Side-chain replacements in a minibinder against ClpS

The target was ClpS, the adapter protein that delivers substrates to the ATP-dependent Clp protease. Its site comprised a loop and the neighbouring helical surfaces, which an 84-residue minibinder faced with two of its helices.

Target sequence: MTTPAEVESTQAEPEEAATEERPWVTIVWNDPVNLMSYVTYVLQKIFGYSKEHATKLMLDVHNKGRAVVSSGSKEKVEGDVAKLHAAGLWATMQHDS

Starting binder sequence: SELDRAQEEAWARFLELQRILKRLRGKDYRELRRALHRIDAEYLEAEETAESVEDLIRRIRELNARMDEVRARMEAALAAQEAQ

Modelled complex:
Amino acid sequence: MTTPAEVESTQAEPEEAATEERPWVTIVWNDPVNLMSYVTYVLQKIFGYSKEHATKLMLDVHNKGRAVVSSGSKEKVEGDVAKLHAAGLWATMQHDS
Amino acid sequence: SELDRAQEEAWARFLELQRILKRLRGKDYRELRRALHRIDAEYLEAEETAESVEDLIRRIRELNARMDEVRARMEAALAAQEAQ
Repeated sequence: MTTPAEVESTQAEPEEAATEERPWVTIVWNDPVNLMSYVTYVLQKIFGYSKEHATKLMLDVHNKGRAVVSSGSKEKVEGDVAKLHAAGLWATMQHDS
Repeated sequence: SELDRAQEEAWARFLELQRILKRLRGKDYRELRRALHRIDAEYLEAEETAESVEDLIRRIRELNARMDEVRARMEAALAAQEAQ
């Protein structure tokens, strides 16, 4: 077993120099029909979040009207929105510019 | 596991009731939304206060039965709306 110098021990993805391409974000909106426990469950199921993290996001949806629940490339966020729509949540996407 | 199955059955019900609820209007929407949200509050309470896994399963199944009753009310209300 070779030990390449910290190739696996670093959390370094090569950092992109200087260009902070703004990602797309997925926004879940408070929909009065959706139940708090169900929203928490969906966020855990779709994104693999801990119950604590999904609960914090759900509380933002409930108390602030919306939460950013994921971010990434346009294609990733399009997929996230589709999964959220299939689960019955009100979700949109936005370029974070 | 039996808990996983009970929870999956509950989540399927919640999803379906939320979909039917979106088609209701007026007083029926408000009343049935309230009934559904009451069941949700009881589900959250069951998760926090259950004495055992068996107790939690029993409470979830009781809530599932109540969701089936709420569904019947929702479907009756929807049918009445469509007859208008």

The target's loop ran from Asp31 to Leu35 and led into a helix bearing Met36, Ser37, Tyr38 and Tyr41, with Lys51 and Ala86 to Gly88 also in reach. All structures and binding effects described here were computed rather than measured. Each variant was made from, and compared with, the best design so far, called the template.

1. Leu15→Gln and Gln18→Asn came together in the binder's first helix. Leu15 had rested against target Tyr38 and Ala87, while Gln18 had touched target Val33, Asn34 and Tyr38 and hydrogen-bonded to the Leu35 backbone. The predicted consequence was much worse binding. No reliable pose emerged. Making one side chain polar and shortening the other may have cost both packing and a hydrogen bond, but their effects were not separated.

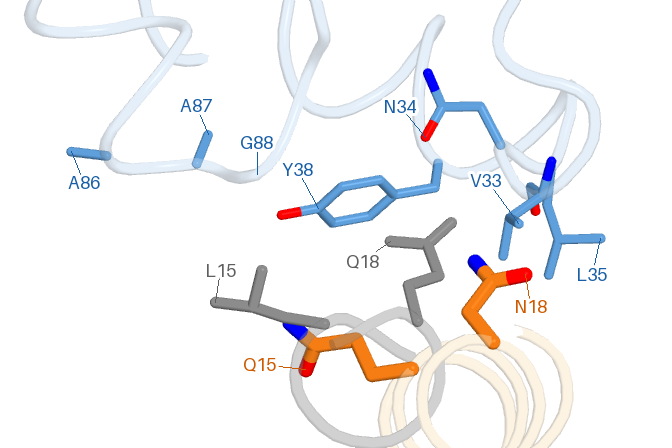
Leu15→Gln and Gln18→Asn, with old side chains in gray, new ones in orange, and target residues including Val33, Leu35, Tyr38 and Ala87 in blue. Throughout, dashed lines are the polar contacts of just the one model drawn; only those that persist from model to model count as bonds in the text.

2. Asp40→Tyr changed a residue in the binder's second helix that had touched target Leu35 and hydrogen-bonded to target Ser37. With this replacement, the complex was expected to form far less readily. The binder could not be placed with confidence. A large aromatic ring plausibly did not fit so close to the start of the target's helix.

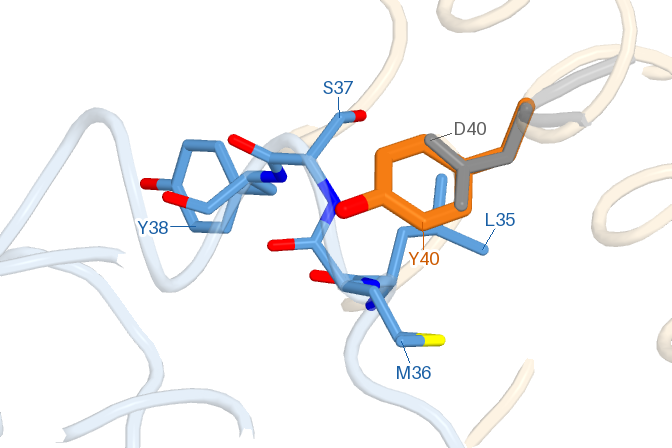
Asp40→Tyr laid onto the earlier design's pose, beside target Leu35, Met36, Ser37 and Tyr38.

3. Leu21→Trp and Lys22→Tyr altered two binder residues that had lain against target Val33. Lys22 had also made a salt bridge with target Asp31 and a hydrogen bond to the target's Gly88 backbone. For this variant, the interface was predicted to bind far worse. Its geometry was uncertain, and the added bulk, the lost positive charge or both could have been responsible.

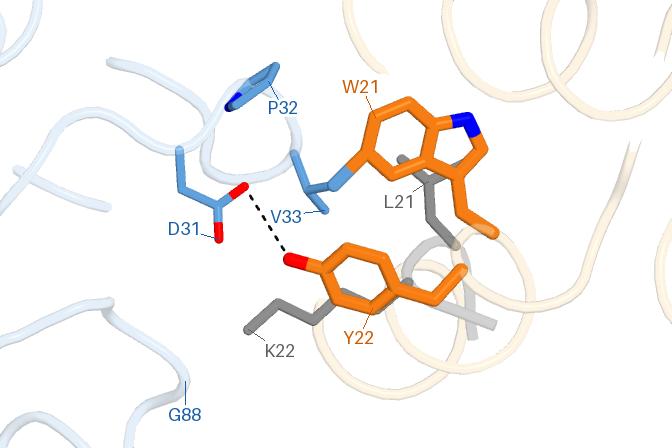
Leu21→Trp and Lys22→Tyr near target Asp31, Pro32, Val33 and Gly88.

4. Gln18→Arg and Asp40→Ala replaced the binder's hydrogen-bonding partners for the target's Leu35 backbone and Ser37, respectively. In comparison to the template, this binder showed a large loss of predicted affinity. There was no dependable pose to inspect. Disturbing polar contacts on both binder helices at once may have left the target's loop poorly held.

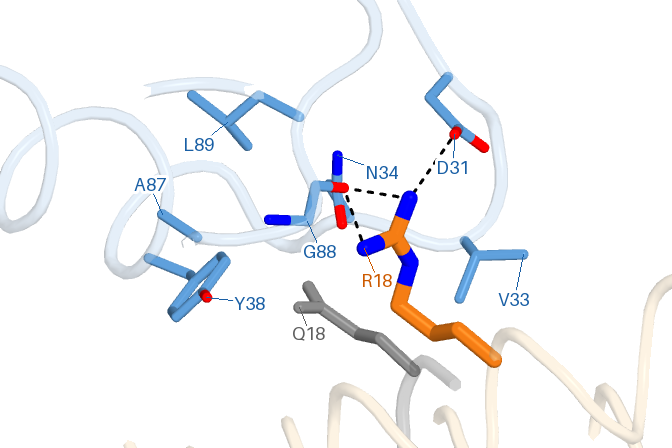
Gln18→Arg among target residues including Asp31, Val33, Asn34, Tyr38 and Gly88.

5. Tyr29→Leu removed a ring in the binder's second helix that had leaned on target Val33. Computed binding deteriorated greatly, and no trustworthy arrangement of the complex was found. The Val33 contact alone hardly explained so large an effect, so the tyrosine may also have supported the binder's own shape.

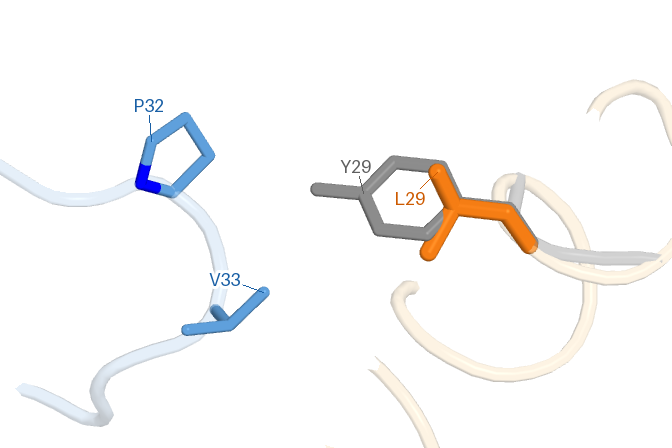
Tyr29→Leu laid onto the earlier design's pose, next to target Pro32 and Val33.

6. Asp40→Ala, now on its own, trimmed the binder side chain that had met target Leu35 and Ser37. Basically, it pushed predicted binding sharply downward, again without a reliable pose. This template seemed to depend on the aspartate, whose carboxylate suits the hydrogen-bond donors at the start of a helix. The alanine could therefore have been enough to cause the loss in variant 4.

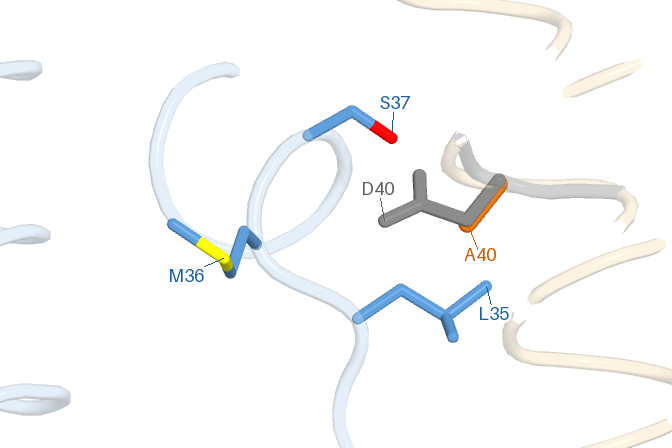
Asp40→Ala laid onto the earlier design's pose, with target Leu35, Met36 and Ser37.

7. His37→Thr replaced a binder residue that had hydrogen-bonded to the target's Pro32 backbone and touched target Leu35. The prediction was that binding roughly held, and the starting design remained the template. Threonine only grazed Leu35. Binder Gln18 gained a hydrogen bond to target Asn34 but left target Tyr38, and binder Leu15 left target Ala87. The histidine's hydrogen bond appeared dispensable.

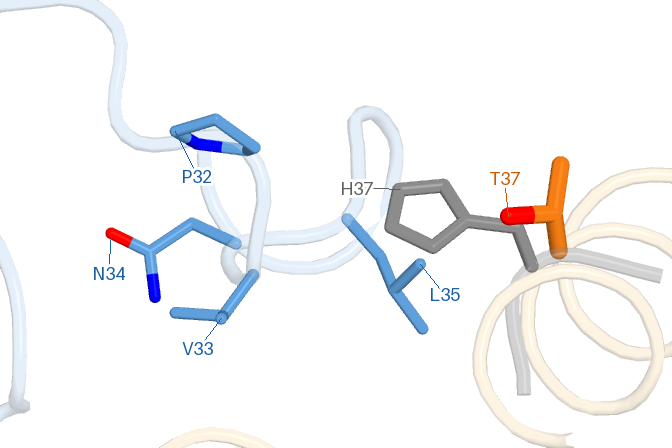
His37→Thr beside the target loop from Pro32 to Leu35.

8. Phe14→Leu exchanged a binder ring that had sat against target Leu35 for a smaller, branched side chain. After this replacement, the complex was expected to form about as readily, so the template stayed. Leucine reached both Leu35 and Tyr38 of the target, suggesting that this nonpolar patch did not require an aromatic partner.

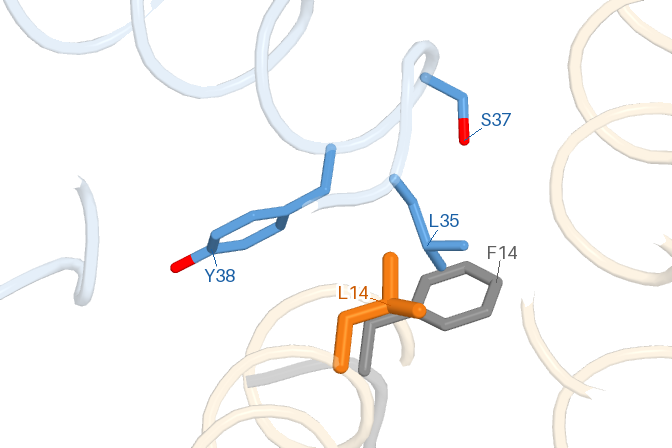
Phe14→Leu with target Leu35, Ser37 and Tyr38.

9. Lys22→Arg was paired with Arg33→Tyr. Binder Lys22 had engaged target Asp31, Val33 and Gly88, while binder Arg33 had lain against target Pro32 and bonded to its backbone. This interface was predicted to bind far better, and the variant became the template. Arg22 kept the Asp31 salt bridge and Val33 contact but not the Gly88 bond, and Tyr33 just brushed Pro32. Binder Phe14 and Gln18 picked up target Tyr38 and Leu35, respectively, while binder Leu21 and Tyr29 parted from target Val33. The binder may have settled more favorably around the loop, though neither replacement could be credited alone.

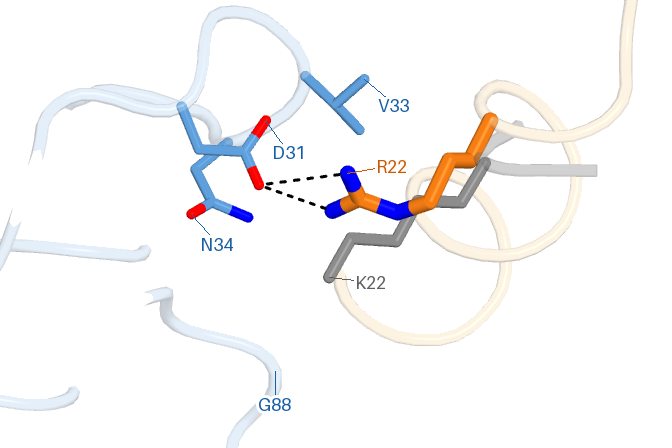
Lys22→Arg with target Asp31, Val33, Asn34 and Gly88.

10. Leu36→Met changed another of the binder's contacts with target Leu35. Compared with the template, the variant showed a gain in predicted affinity and was carried forward. Methionine still touched Leu35, and its flexible, unbranched chain may have fitted that surface more comfortably. The contacts did not explain the gain: those just acquired by binder Phe14 and Gln18 disappeared, as did a salt bridge from binder Glu47 to target Lys51.

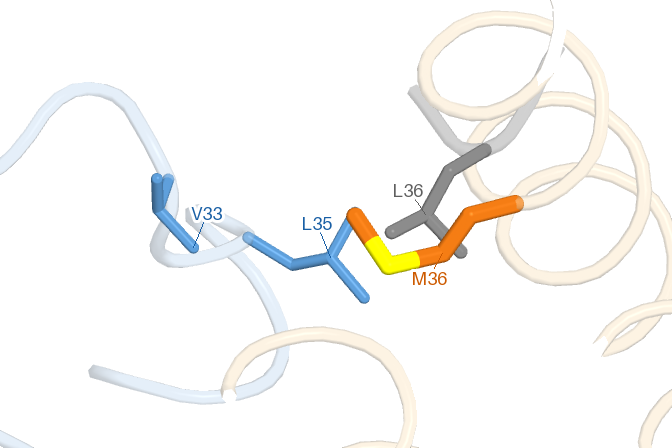
Binder Leu36→Met near target Val33 and Leu35.

11. Gln18→Lys and His37→Ile were introduced together. Binder Gln18 had nestled among target Val33, Asn34 and Tyr38 and bonded to the backbone of target Leu35, a residue that binder His37 had also touched. Modelled binding deteriorated severely. Lysine kept Val33 but bonded instead to target Asn34 and the Gly88 backbone, while isoleucine scarcely reached target Pro32 and Leu35. Among other shifts, binder Arg22 lost target Val33. Losing the glutamine's bond to Leu35 was a plausible cause, since lysine cannot accept hydrogen bonds as an amide can, but that replacement was not tested alone.

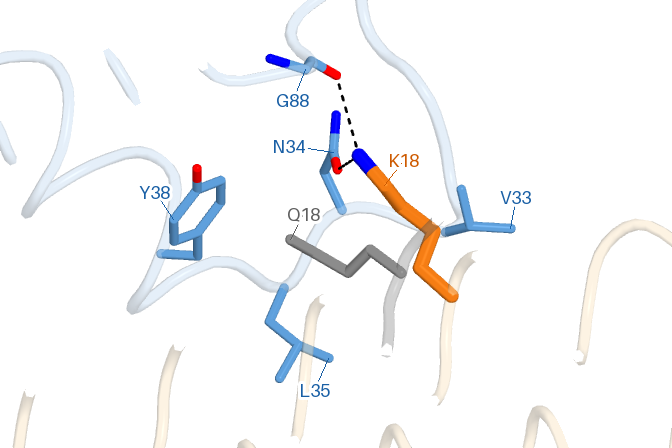
Gln18→Lys amid target Val33, Asn34, Leu35, Tyr38 and Gly88.

12. Ala10→Tyr enlarged a residue in the binder's first helix that had made no steady contact with the target. It drove predicted binding steeply downward. The tyrosine made no steady contact either, but binder Gln18 lost its packing against target Asn34 and binder Met36 lost target Leu35, while other contacts formed, including the salt bridge to target Lys51. The cause was unclear, though the ring may have disturbed how the binder's helices sat together.

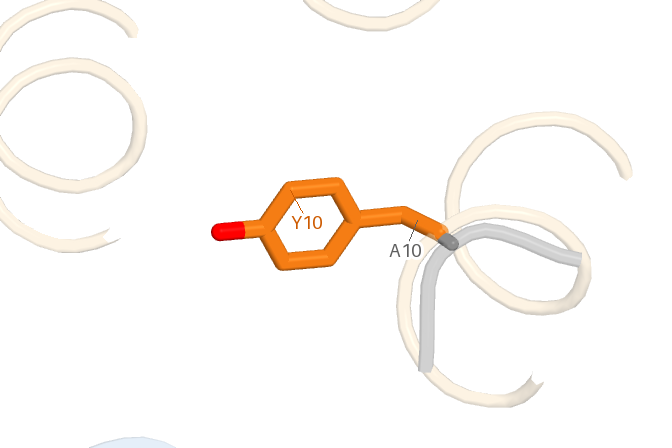
Ala10→Tyr, with no target residue close enough to be drawn.

13. Phe14→Met replaced the binder ring that, in this template, had touched only target Leu35. The predicted consequence was improved binding, and this variant became the template. Methionine spanned target Leu35 and Tyr38. Binder Gln18 regained packing on target Leu35, binder Leu21 returned to target Val33, and binder Tyr33 bonded to the target's Pro32 backbone, although binder Trp11 and Arg19 lost target Ser37 and Ala86, respectively. Leucine had spanned the same pair without benefit in an earlier template, so methionine's advantage perhaps lay in a flexibility that let its neighbours settle.

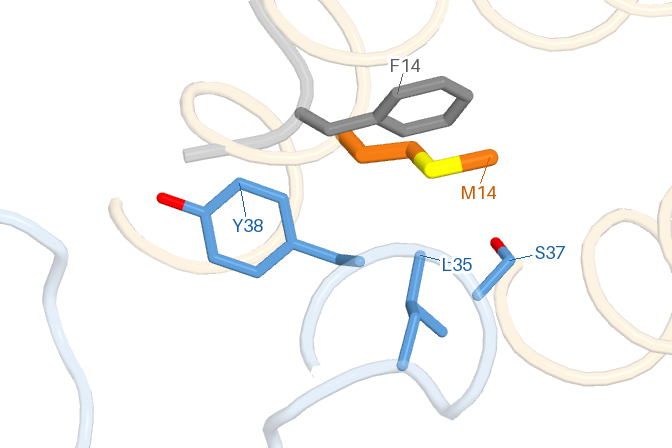
Phe14→Met with target Leu35, Ser37 and Tyr38.

14. Asp40→Gly removed a binder side chain that by now touched target Leu35 and hydrogen-bonded to target Ser37 and to the backbones of target Met36 and Ser37. With glycine there, the complex was expected to form about as readily, and the template was kept. Glycine made only glancing contact with Leu35 and Ser37, and binder Gln18 lost its packing on Leu35. The contacts did not explain the contrast with alanine. The intervening replacements may have made the aspartate less necessary, or glycine may have been tolerated where a methyl group was not.

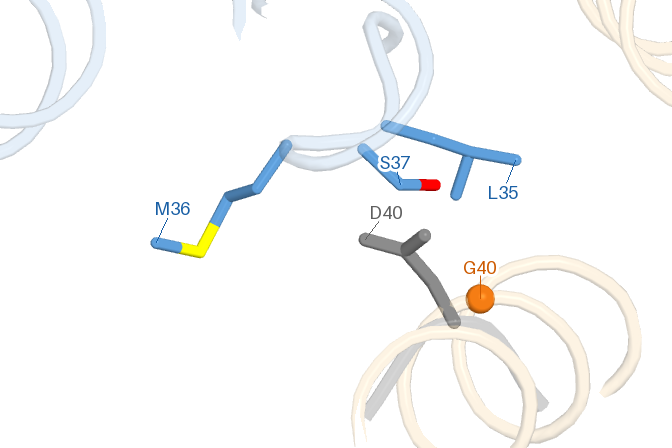
Asp40→Gly beside target Leu35, Met36 and Ser37.

15. Arg22→Lys restored the binder's starting residue where arginine had paired with target Asp31, touched target Val33 and bonded to the target's Gly88 backbone. The interface was predicted to bind much the same, and arginine stayed in the template. Lysine retained only the Val33 contact, so a steady salt bridge seemed unnecessary here. This pointed to Arg33→Tyr as the likelier source of the gain in variant 9, although the template had since changed.

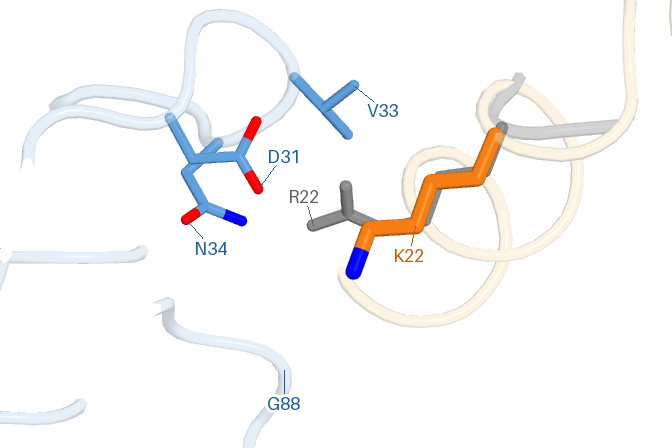
Arg22→Lys with target Asp31, Val33, Asn34 and Gly88.

16. Met14→Trp put a double ring where the binder's methionine had met target Leu35 and Tyr38. Relative to the template, the variant showed a loss of computed affinity. Tryptophan kept both contacts and added target Ser37, but binder Gln18 no longer packed against Leu35. The rigid ring probably fitted this patch less well, even though it touched more of the target.

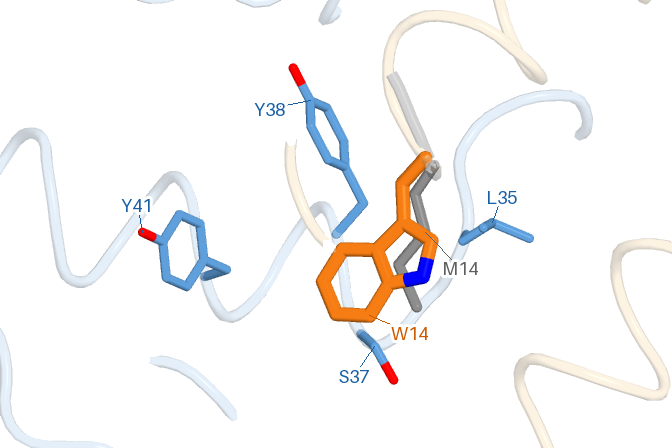
Met14→Trp with target Leu35, Ser37, Tyr38 and Tyr41.

17. His37→Ile, this time alone, replaced the binder residue that had touched target Leu35 and bonded to the target's Pro32 backbone. Predicted binding persisted nearly unchanged, and the template was retained. Isoleucine only skimmed Leu35. Binder Gln18 lost a hydrogen bond to target Asn34 and its packing on Leu35, and binder Tyr33 lost its packing on Pro32. As with threonine, the histidine seemed replaceable, which strengthened the suspicion against Gln18→Lys in variant 11.

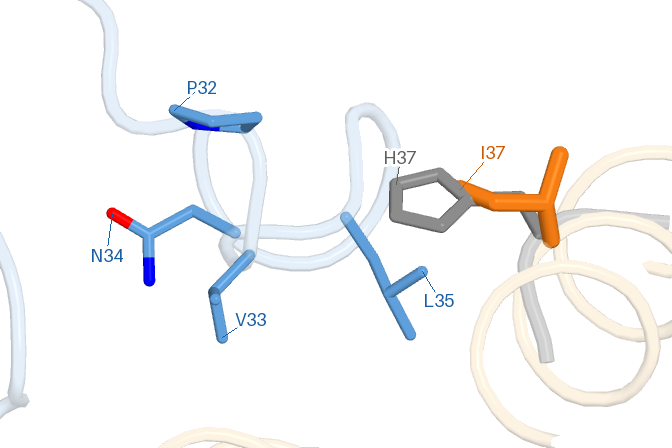
His37→Ile beside target Pro32, Val33, Asn34 and Leu35.

18. Arg22→Phe came with Tyr33→Ile. Binder Arg22 had engaged target Asp31, Val33 and Gly88, and binder Tyr33 had both touched target Pro32 and bonded to its backbone. The pair pushed predicted binding far downward and was not kept. Phenylalanine lay against target Val33 and Gly88, and isoleucine met Val33 instead of Pro32. Binder Gln18 traded packing on Val33 for a bond to its backbone, and binder Leu44 left target Ser37. Purely nonpolar side chains probably suited this charged loop and its exposed backbone poorly, though the share of each was unknown.

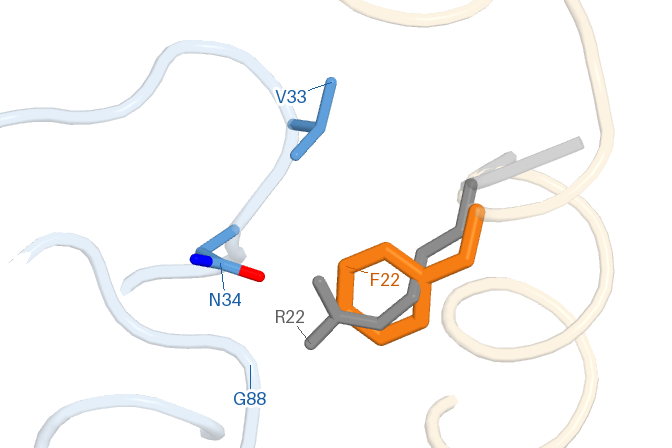
Arg22→Phe, with the old binder laid onto the new pose, near target Val33, Asn34 and Gly88.

The best design overall was variant 13, which carried Phe14→Met, Lys22→Arg, Arg33→Tyr and Leu36→Met. It was predicted to bind far better than the starting design, and its interface was modelled with confidence.

Final binder sequence: SELDRAQEEAWARMLELQRILRRLRGKDYRELYRAMHRIDAEYLEAEETAESVEDLIRRIRELNARMDEVRARMEAALAAQEAQ

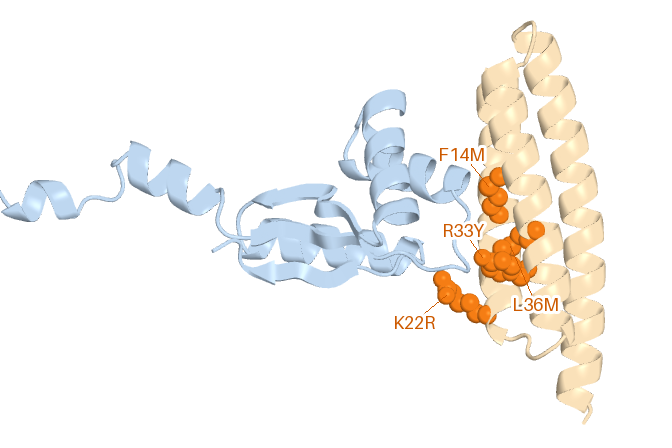
The whole final complex, with the target in pale blue, the binder in pale orange and the side chains that differ from the start as orange spheres.

The predictions favored a binder that surrounded target Leu35 with adaptable nonpolar side chains and offered hydrogen bonds to the nearby backbone. Methionine was preferred at binder positions 14 and 36. Binder Gln18 sat at the centre of the interface with Leu15 beside it on target Tyr38, and every variant that changed the glutamine fared much worse, though always with a second replacement. Near target Asp31 to Val33, the favored combination was arginine or lysine at binder position 22, tyrosine at 33 and the original leucine at 21. Binder Asp40 bonded to the start of the target's helix, while binder Trp11, Tyr43, Leu44 and Glu47 completed the interface but were never varied.

Binder position 37 tolerated threonine or isoleucine, and position 40 tolerated glycine in the final template. The predictions disfavored tryptophan at binder position 14, tyrosine at 10, aromatic residues at 21 and 22 together, and nonpolar residues at 22 and 33 together. In the starting design they also disfavored alanine or tyrosine at 40 and leucine at 29.